Target, the beta-barrel assembly-enhancing protease of Burkholderia cepacia, possibly one domain of it: MLQEALREQYSWVNTPAARFPETDFVCHPLDLPPPSAEAAEWFDLALSKSRGQEQEMAYVEAATRGHWRAAARLASAALDDEDWEAAQPVIAWLLKHQIPSGYAKLAELLAATSAYDGAPVAESTQSMVTSLRWRAAQLGDPVALAEMSRHFARQGRTELAADLLACAQRQNPDIR
Starting binder, an antibody Fv with heavy chain H and light chain L: VH: QVQLQESGPGLVKPSQTLSLTCTVSAYLNIIFILYNWIRQHPGKGLEWIGYISIIENTNYNPSLKSRVTISRDTSKNQFSLKLSSVTAADTAVYYCARSHIHDPFGSWGQGTTLTVSS VL: DIQMTQSPSSLSASVGDRVTITCRASQNIYSNFAWYQQKPGKVPKPLIYSASSLLSGVPSRFSGSGSGTDFTLTISSLQPEDVATYFCHQTYYYPFTFGAGTKLELK

Folding the sequences together gives this model.
Amino acid sequence: MLQEALREQYSWVNTPAARFPETDFVCHPLDLPPPSAEAAEWFDLALSKSRGQEQEMAYVEAATRGHWRAAARLASAALDDEDWEAAQPVIAWLLKHQIPSGYAKLAELLAATSAYDGAPVAESTQSMVTSLRWRAAQLGDPVALAEMSRHFARQGRTELAADLLACAQRQNPDIR
Amino acid sequence: QVQLQESGPGLVKPSQTLSLTCTVSAYLNIIFILYNWIRQHPGKGLEWIGYISIIENTNYNPSLKSRVTISRDTSKNQFSLKLSSVTAADTAVYYCARSHIHDPFGSWGQGTTLTVSS
Amino acid sequence: DIQMTQSPSSLSASVGDRVTITCRASQNIYSNFAWYQQKPGKVPKPLIYSASSLLSGVPSRFSGSGSGTDFTLTISSLQPEDVATYFCHQTYYYPFTFGAGTKLELK
């Protein structure tokens, strides 16, 4: 399961650093089915708990029932804790189910684990992190859209940055 | 600090299959950490042979791909190289090494000499 | 495959000399480039990554420069312990490839 979900991504990471296309950005907000009522109940239970084992278990129950936002929260928590072994199966699940945030979490894992042998992050690794975030953004991930908005703003591409942020805010108005 | 140690037969006859094993002091279960085989021919430069990841994704130098298999044994913190149909051109020092994807090879074993001779 | 052409193949210098070794890639590799040192009877070890960044523990007399296709390793003041073979190495695209080496000796 983990091996199959991640194997396709290896062919991508072994290519030269990706370039952004010249084509205009088109906003494709996420169009994913809502969770089942049972999955949503587990997610709501998790939201009612403070950080800890009870909350984590409730997120797991929601995620195993297909709740991709619960899975994304589990991945983020594991990444924040530098628990790479816990993060990787959840990221693989997101990628297997074609959830755009899976690419963003894979980018976070790549960035966080780079320079493990004491070297600074290689230029090709930085380019791959950006390319994975861009793919998540193109597929409608609102967090990735906001991240890529900031990326292009730093490059002086203010119209593209505004379009990306607007696309993210259509889905979650609180995103900055 | 990781330590890697190669082991193997030292001498192999032409046309046989070489089998080498690398033992790793602490295997990292991170998808972007790669476990590599590299060789150095007598009086010459280095040649990357291939890698294996924790999910058993492999990548081989196209020059050797038809003859190479890299595998891992997670229960023993080991990964192995098989090189079939060896000739005198395969005489080299063989190293195992660990890297982060696209980083230089930062941690090397001490190397083991393979001689192909009849 | 990306060919790495290293020059010179061998070099003799005296303690205190400034030493320069060059490497050319057959295509643009940006800064995805490293220098390795291999002392006699020892394993190769990286000195410089991303063309110009020294690894921890590498003496400051070593420096790297270049980008694109042309790269240079400089030793500002040669020391006896710097006797080694130096290899260049590209980390842009698999198969990762190495230069043929520069053998550095004391006069």

The site combines helices and loops. Leu106, Leu109 and Leu110 form a greasy patch beside Leu6, Tyr10 and Thr113. Around it lie polar Gln3, Asn14, Gln88 and Ser124, charged Glu85 and Asp117, and the loop residues Ala119 and Pro120. Residues prefixed H: or L: belong to the binder; those without a prefix belong to the target. Each chain is numbered sequentially, not by an antibody scheme. Structures and outcomes alike are computed by a model; none is measured in a laboratory. Each trial is compared with the template, the best design so far.

Trial 1. What happens to the starting template with H:Phe32Trp/H:Ser99Val, one replacement in CDR-H1 and one in CDR-H3?

Prediction: It ranks far worse, and the template stands. H:Phe32 lies against Leu106, Leu109 and Leu110, while H:Ser99 has no steady contact. The variant gives no dependable pose, so its new contacts are unknown. Tryptophan's extra bulk may be hard to accommodate, though the pair is not separated.

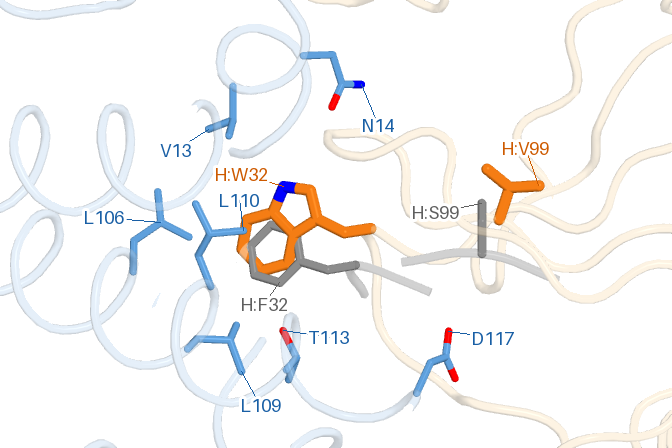
Close-up of H:Phe32Trp/H:Ser99Val near Leu106, Leu109 and Leu110, with the old side chains gray, the new ones orange and the target's residues blue. Each close-up shows one of several predicted models, with close polar atoms joined by dashes; some don't hold up in repeat predictions, and the text doesn't count them.

Trial 2. How does the template respond to H:Ile101Leu/L:Tyr49Met, in CDR-H3 and the light-chain framework?

Prediction: Predicted affinity is about level, and the template is kept. H:Ile101 touches Val13; H:Leu101 reaches Val13, Leu110 and Met128. L:Tyr49 rests on Ala119 and Pro120, L:Met49 on Pro120 and Ala122. L:Asn32 loses its hydrogen bond to Ser124. Both new side chains can still make nonpolar contacts, which probably helps keep the balance.

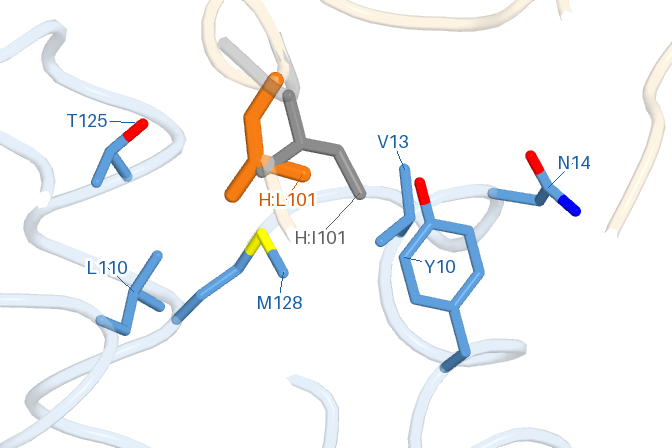
Close-up of H:Ile101Leu, with Val13, Leu110 and Met128 among the target residues drawn.

Trial 3. What follows from H:Leu28Ser/H:Asn57Ser/H:His102Glu, one replacement in each heavy-chain CDR?

Prediction: The variant falls far behind, leaving the template unchanged. H:Leu28 covers Tyr116 and H:Asn57 lies against Tyr10. H:His102 hydrogen-bonds to Ser124 and to the backbone of Val13, and also touches Met128. No reliable pose shows what replaces these contacts. Glutamate's negative charge may suit this partly nonpolar spot poorly, but the three changes arrive together.

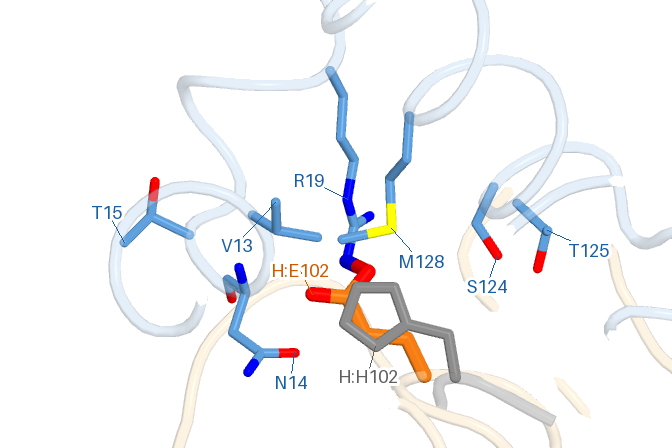
Close-up of H:His102Glu, with Val13, Ser124 and Met128 among the target residues drawn.

Trial 4. Can the template take H:Asn29Arg/H:Ile31Leu in CDR-H1 along with H:His100Arg in CDR-H3?

Prediction: Binding is predicted to weaken greatly, so the template stays. H:Asn29 hydrogen-bonds to Glu85, and its backbone bonds to Gln88. H:Ile31 sits against Leu6 and Leu109, with backbone bonds to Tyr10 and Gln88. H:His100 hydrogen-bonds to Thr113 and to the backbone of Thr113 and Ser114. The new pose is too uncertain to read. Arginine has the opposite charge to Glu85, so charge there does not explain the loss; the size of the two arginines may contribute.

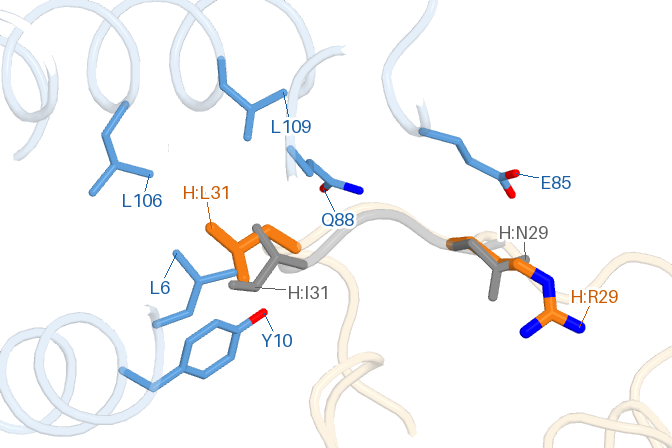
Close-up of H:Asn29Arg/H:Ile31Leu, with Leu6, Glu85, Gln88 and Leu109 among the target residues drawn.

Trial 5. What do H:Ile54Tyr/H:Ile55Asp in CDR-H2 and H:Gly106Tyr in CDR-H3 do together?

Prediction: The trio comes out ahead and becomes the template. H:Ile54 only grazes Gln88, whereas H:Tyr54 rests firmly on it. H:Gly106 has no steady contact; H:Tyr106 covers Ala119 and Pro120, and L:Leu55 also gains Pro120. At position 55 there is a cost: isoleucine's contacts with Leu2, Gln3 and Tyr10, and its backbone bonds to Gln3 and Arg7, shrink to a light touch on Met1 and Gln3. H:Ile101 also leaves Val13. The surface added by the two tyrosines plausibly outweighs these losses, but no replacement is tested alone.

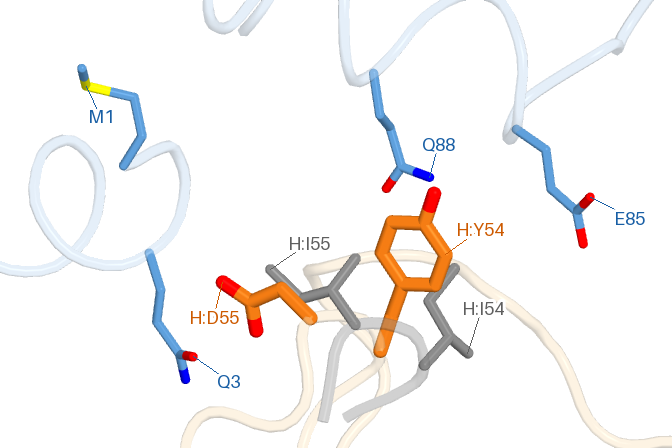
Close-up of H:Ile54Tyr/H:Ile55Asp near Met1, Gln3, Glu85 and Gln88, with the old binder laid onto the new pose.

Trial 6. How does the new template fare with H:Tyr51Gln in CDR-H2 and H:His100Gly/H:Tyr106Leu in CDR-H3?

Prediction: It ranks worse and is not carried forward. H:Tyr51, now hydrogen-bonded to Gln3, gives way to a glutamine that just brushes Asn14. H:His100 loses its bond to the backbone of Thr113, and H:Leu106 gives up Ala119 and Pro120. L:Ser50 and L:Leu55 lose their contacts with Glu123 and Pro120, though H:Ile33 gains Tyr116. Glycine has no side chain to replace histidine's bond, a likely part of the cost.

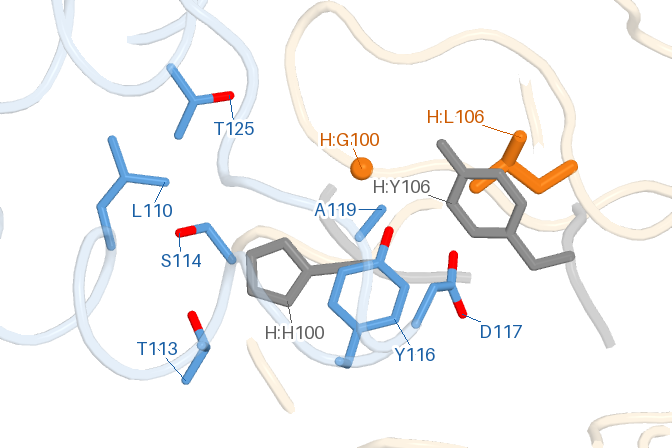
Close-up of H:His100Gly/H:Tyr106Leu, with Thr113, Ser114, Asp117 and Ala119 among the target residues drawn.

Trial 7. What if H:Tyr51Leu in CDR-H2 is joined by H:Ile101Lys/H:His102Ser in CDR-H3?

Prediction: Predicted affinity falls far, and the template remains. H:Leu51 makes no steady contact in place of tyrosine's bond to Gln3. H:Lys101 does settle against Thr125, but H:Ser102 merely skims Asn14 where histidine covers Tyr10, Ser124 and Met128. L:Leu55 also loses Pro120. Serine is probably too small to fill histidine's place, though its share of the drop is unknown.

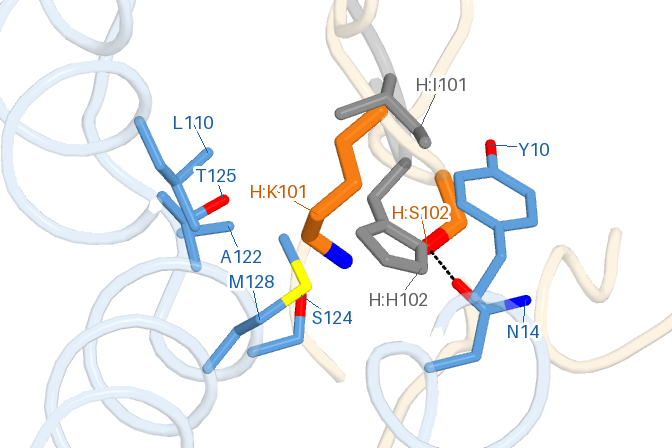
Close-up of H:Ile101Lys/H:His102Ser, with Tyr10, Asn14, Ser124 and Met128 among the target residues drawn.

Trial 8. Does the template tolerate H:Phe32Ile in CDR-H1 with H:Asp55Tyr/H:Asn59His in CDR-H2?

Prediction: The result is far behind, so nothing changes. H:Phe32 touches Leu6, Leu106, Leu109 and Leu110; H:Asp55 and H:Asn59 make only slight contacts around Gln3. The variant's pose cannot be trusted. Isoleucine is nonpolar but lacks phenylalanine's flat ring, a possible reason for the loss.

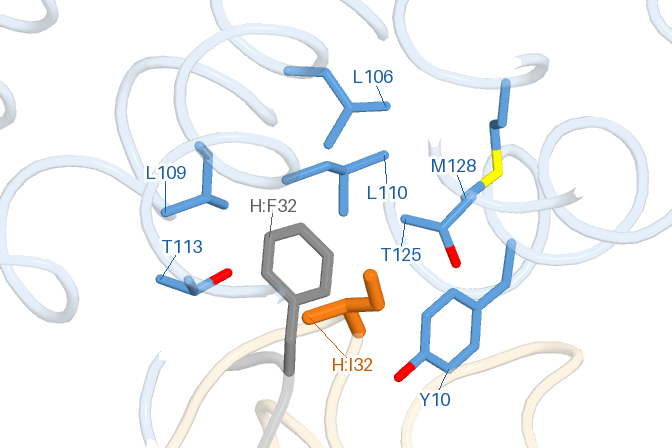
Close-up of H:Phe32Ile, with Leu106, Leu109 and Leu110 among the target residues drawn.

Trial 9. What is the effect of H:Leu28Ser/H:His102Gln/L:Tyr94Phe, spread over CDR-H1, CDR-H3 and CDR-L3?

Prediction: The change is expected to reduce affinity sharply, and the template is retained. H:Ser28 loses Tyr116, and H:Tyr54 loses Gln88. Yet H:Gln102 keeps Tyr10, Ser124 and Met128 while adding a hydrogen bond to Asn14 and a backbone bond to Ser124. L:Phe94 gains Tyr10, H:Ile33 gains Tyr116, H:Asp55 gains Gln3, and H:Asn57 bonds to Arg7. These contacts do not explain so large a drop.

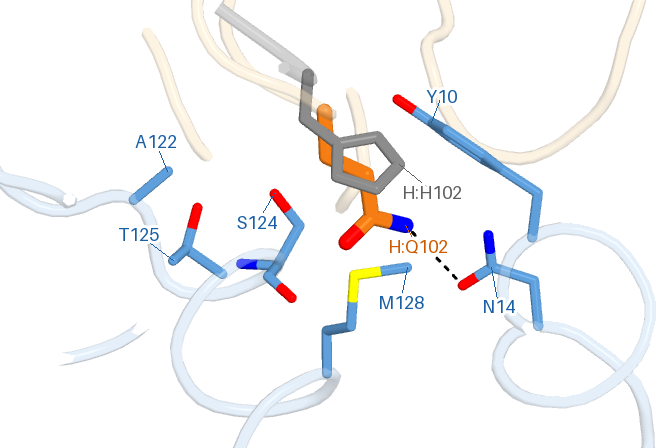
Close-up of H:His102Gln, with Tyr10, Asn14, Ser124 and Met128 among the target residues drawn.

Trial 10. How does H:Ser53Val in CDR-H2 combine with H:His100Thr/H:His102Leu in CDR-H3?

Prediction: Far worse again, with the template untouched. H:Ser53 hydrogen-bonds to Gln3, H:His100 bonds to the backbone of Thr113, and H:His102 lies against Tyr10, Ser124 and Met128. No clear pose emerges for the variant. Valine's side chain cannot form the hydrogen bond that serine makes, which may add to the loss.

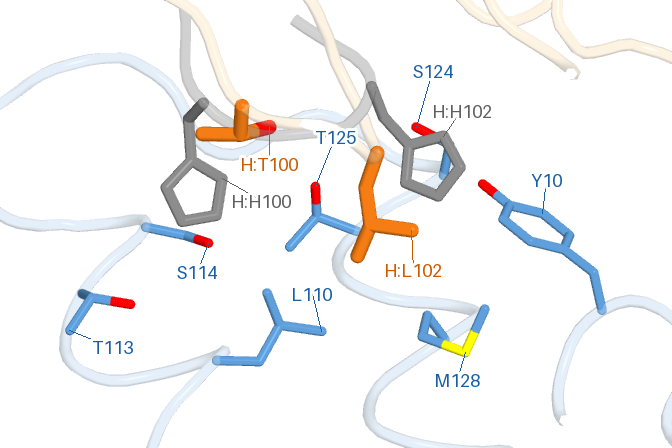
Close-up of H:His100Thr/H:His102Leu, with Tyr10, Thr113, Ser124 and Met128 among the target residues drawn.

Trial 11. What do two smaller side chains do, H:Asn57Ser in CDR-H2 and H:Ile101Gly in CDR-H3?

Prediction: The pair ranks worse, and the template is kept. H:Asn57's hydrogen bond to Gln3 fades to a slight touch, and H:Gly101 just meets Tyr10. H:His102 and L:Asn32 both lose Ser124. H:Ser53 gains Gln3, H:Tyr54 gains Leu2, and H:Asp103 bonds to Thr125, evidently without making up the deficit. Serine's shorter side chain may reach Gln3 less well.

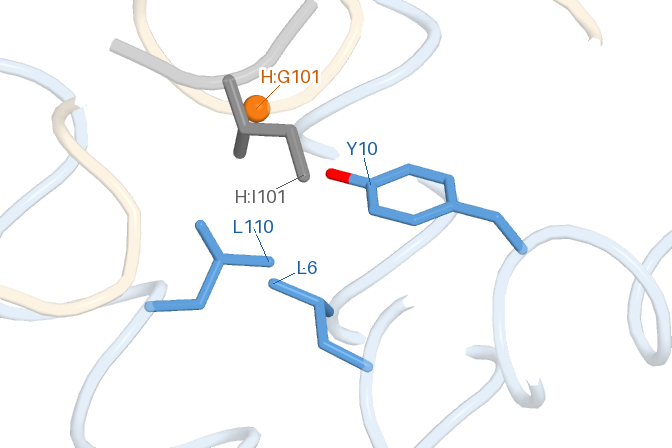
Close-up of H:Ile101Gly near Leu6, Tyr10 and Leu110.

Trial 12. Where does the template stand after H:Asp55Tyr in CDR-H2 and H:His102Asn in CDR-H3?

Prediction: Essentially where it was, so it is not replaced. H:Tyr55 gains Gln3 and Leu6, plus a backbone bond to Arg7. H:Asn102 trades Tyr10 and Met128 for Pro16 while keeping Ser124. H:Tyr106 and L:Leu55 both lose Pro120. The larger side chain at 55 may offset losses elsewhere.

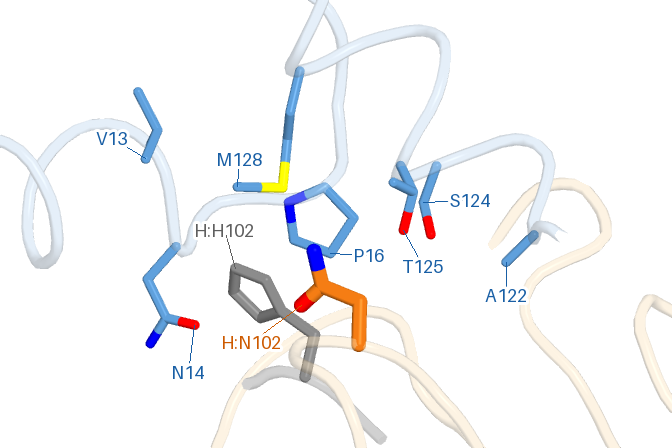
Close-up of H:His102Asn, with Pro16, Ser124 and Met128 among the target residues drawn.

Trial 13. What becomes of the template with H:Tyr51Ile/H:Arg98Met/L:Tyr92Phe, in CDR-H2, CDR-H3 and CDR-L3?

Prediction: Binding is predicted to weaken, and the template stays. H:Ile51 drops the bond to Gln3, and H:Met98 drops the salt bridge with Asp117. L:Phe92 still rests on Asn14, and L:Tyr30 gains Pro16. H:Asn29, H:His102 and H:Tyr106 lose contact with Glu85, Ser124 and Ala119. Uncharged methionine cannot pair with Asp117, a probable contributor.

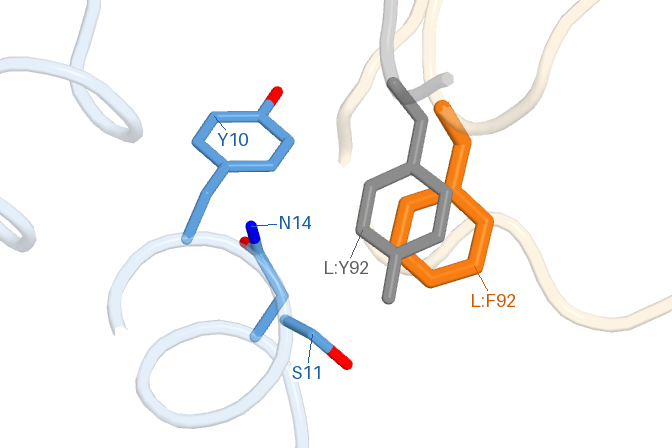
Close-up of L:Tyr92Phe near Tyr10, Ser11 and Asn14.

Trial 14. What if both replacements fall in CDR-H2, as H:Tyr51Val/H:Asp55Ile?

Prediction: Predicted affinity rises, and this variant becomes the template. H:Val51 has no steady contact and forfeits the bond to Gln3. H:Ile55, where aspartate made only light contact, lies against Leu6, Arg7 and Tyr10 and has a backbone bond to Arg7. H:Tyr54 gains Tyr10, H:Ile101 gains Asn14, and H:Ile31's backbone bonds to Asn14. A nonpolar side chain plausibly suits Leu6 and Tyr10 better than a charged one, although the two changes are not separated.

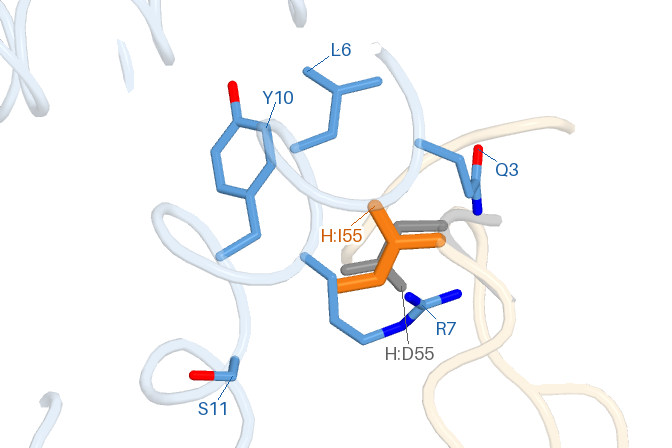
Close-up of H:Asp55Ile, with Leu6, Arg7 and Tyr10 among the target residues drawn and the old binder laid onto the new pose.

Trial 15. How does this template respond to H:Phe32Trp in CDR-H1 with H:Glu56Asp in CDR-H2?

Prediction: It drops far behind, and the template holds. H:Trp32 keeps Leu106, Leu109 and Leu110 but loses Val13. H:Asp56 loses a slight contact with Gln3 and Arg7. H:Tyr54 exchanges Tyr10 for a hydrogen bond to Gln88, while H:Ile31 and H:His100 lose their bonds to Asn14 and the backbone of Thr113. Tryptophan's greater size may disturb its neighbors.

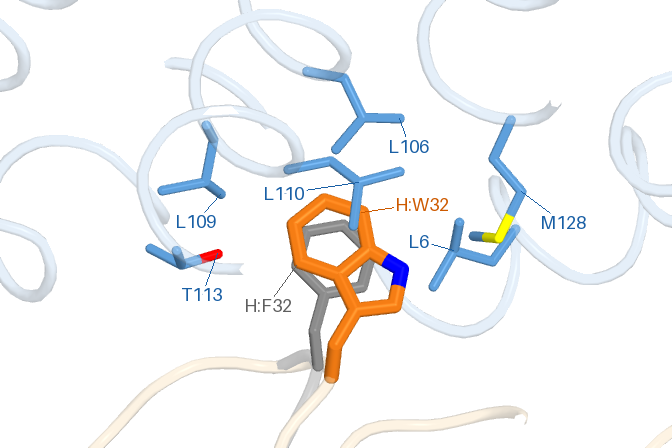
Close-up of H:Phe32Trp, with Leu106, Leu109 and Leu110 among the target residues drawn and the old binder laid onto the new pose.

Trial 16. And with H:Phe32Gln in CDR-H1 plus H:Ser99Val/H:Asp103Ile in CDR-H3?

Prediction: Far worse, so the template is unchanged. H:Phe32 touches Val13 and the three leucines, H:Ser99 has no steady contact, and H:Asp103 lightly meets Pro120, Ala122 and Thr125. The new arrangement is unresolved. Polar glutamine is probably a poor match for so greasy a patch.

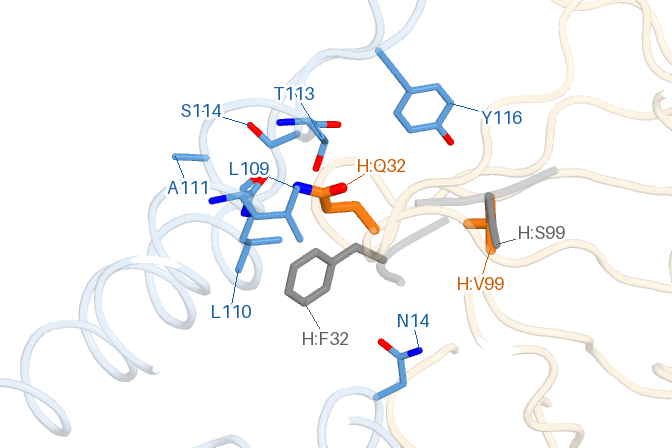
Close-up of H:Phe32Gln/H:Ser99Val, with Leu109, Leu110 and Thr113 among the target residues drawn and the variant laid onto the earlier design's pose.

Trial 17. What do H:Ile33Ser/H:Ile101Leu/L:Tyr49Ser do, in CDR-H1, CDR-H3 and the light-chain framework?

Prediction: They are expected to reduce affinity greatly, and the template is kept. H:Ser33 loses Tyr116, and L:Ser49 loses Pro120 and Ala122. H:Leu101 swaps Asn14 and Met128 for Val13 and Leu110. H:Tyr54 loses Tyr10, H:His100 its bond to the backbone of Thr113, and L:Tyr92 its contact with Arg19. The small, polar serines probably leave nonpolar contacts unfilled.

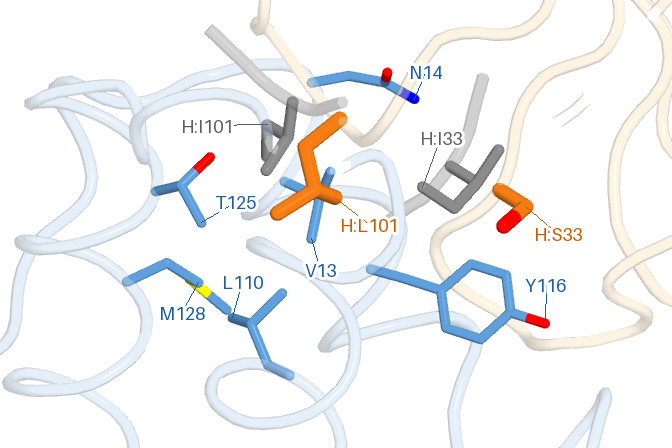
Close-up of H:Ile33Ser/H:Ile101Leu, with Val13, Asn14, Tyr116 and Met128 among the target residues drawn.

The overall best is the variant from trial 14, which ranks far better than the starting design: VH: QVQLQESGPGLVKPSQTLSLTCTVSAYLNIIFILYNWIRQHPGKGLEWIGVISYIENTNYNPSLKSRVTISRDTSKNQFSLKLSSVTAADTAVYYCARSHIHDPFYSWGQGTTLTVSS VL: DIQMTQSPSSLSASVGDRVTITCRASQNIYSNFAWYQQKPGKVPKPLIYSASSLLSGVPSRFSGSGSGTDFTLTISSLQPEDVATYFCHQTYYYPFTFGAGTKLELK

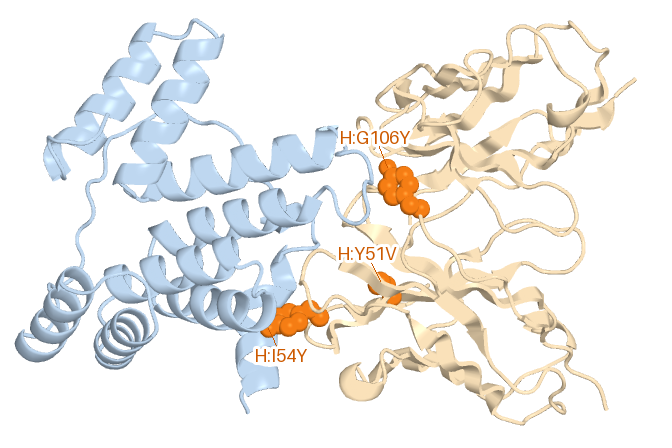
The whole final complex, with the target pale blue, the binder pale orange and the side chains that differ from the start shown as orange spheres.

It differs from the start by H:Tyr51Val, H:Ile54Tyr and H:Gly106Tyr; position 55 passes through aspartate and returns to isoleucine.

For this target, the predictions favor phenylalanine at H:32, against Val13 and the three leucines. Tryptophan, isoleucine and glutamine all appear in variants that rank far worse, though always with other replacements. At H:55, isoleucine or tyrosine makes fuller contact than aspartate, and the final design uses isoleucine against Leu6, Arg7 and Tyr10. Tyrosines at H:54 and H:106 add contacts with Tyr10 and Gln88, and with Ala119 and Pro120.

Polar and charged partners matter too. The predictions favor keeping H:Asn29 near Glu85 and Gln88, H:Arg98 opposite Asp117, and H:His100 at Thr113; every variant that changes one of them loses ground. H:His102 is also best kept: glutamate, serine, glutamine and leucine come with large losses, while asparagine holds level alongside H:Asp55Tyr. A nonpolar side chain is the safer choice at H:101, where glycine and lysine accompany losses and leucine gives mixed results. L:49 allows methionine in a level trial, but serine in a far worse one.

H:Tyr51 is less clear. Valine appears in the best design, yet glutamine, leucine and isoleucine occur in losing combinations. What to avoid, then, is shrinking the nonpolar contacts, placing polar groups against the leucine patch, or giving up the Asp117 salt bridge. Because replacements nearly always arrive together, these are leanings to test one at a time, not settled rules.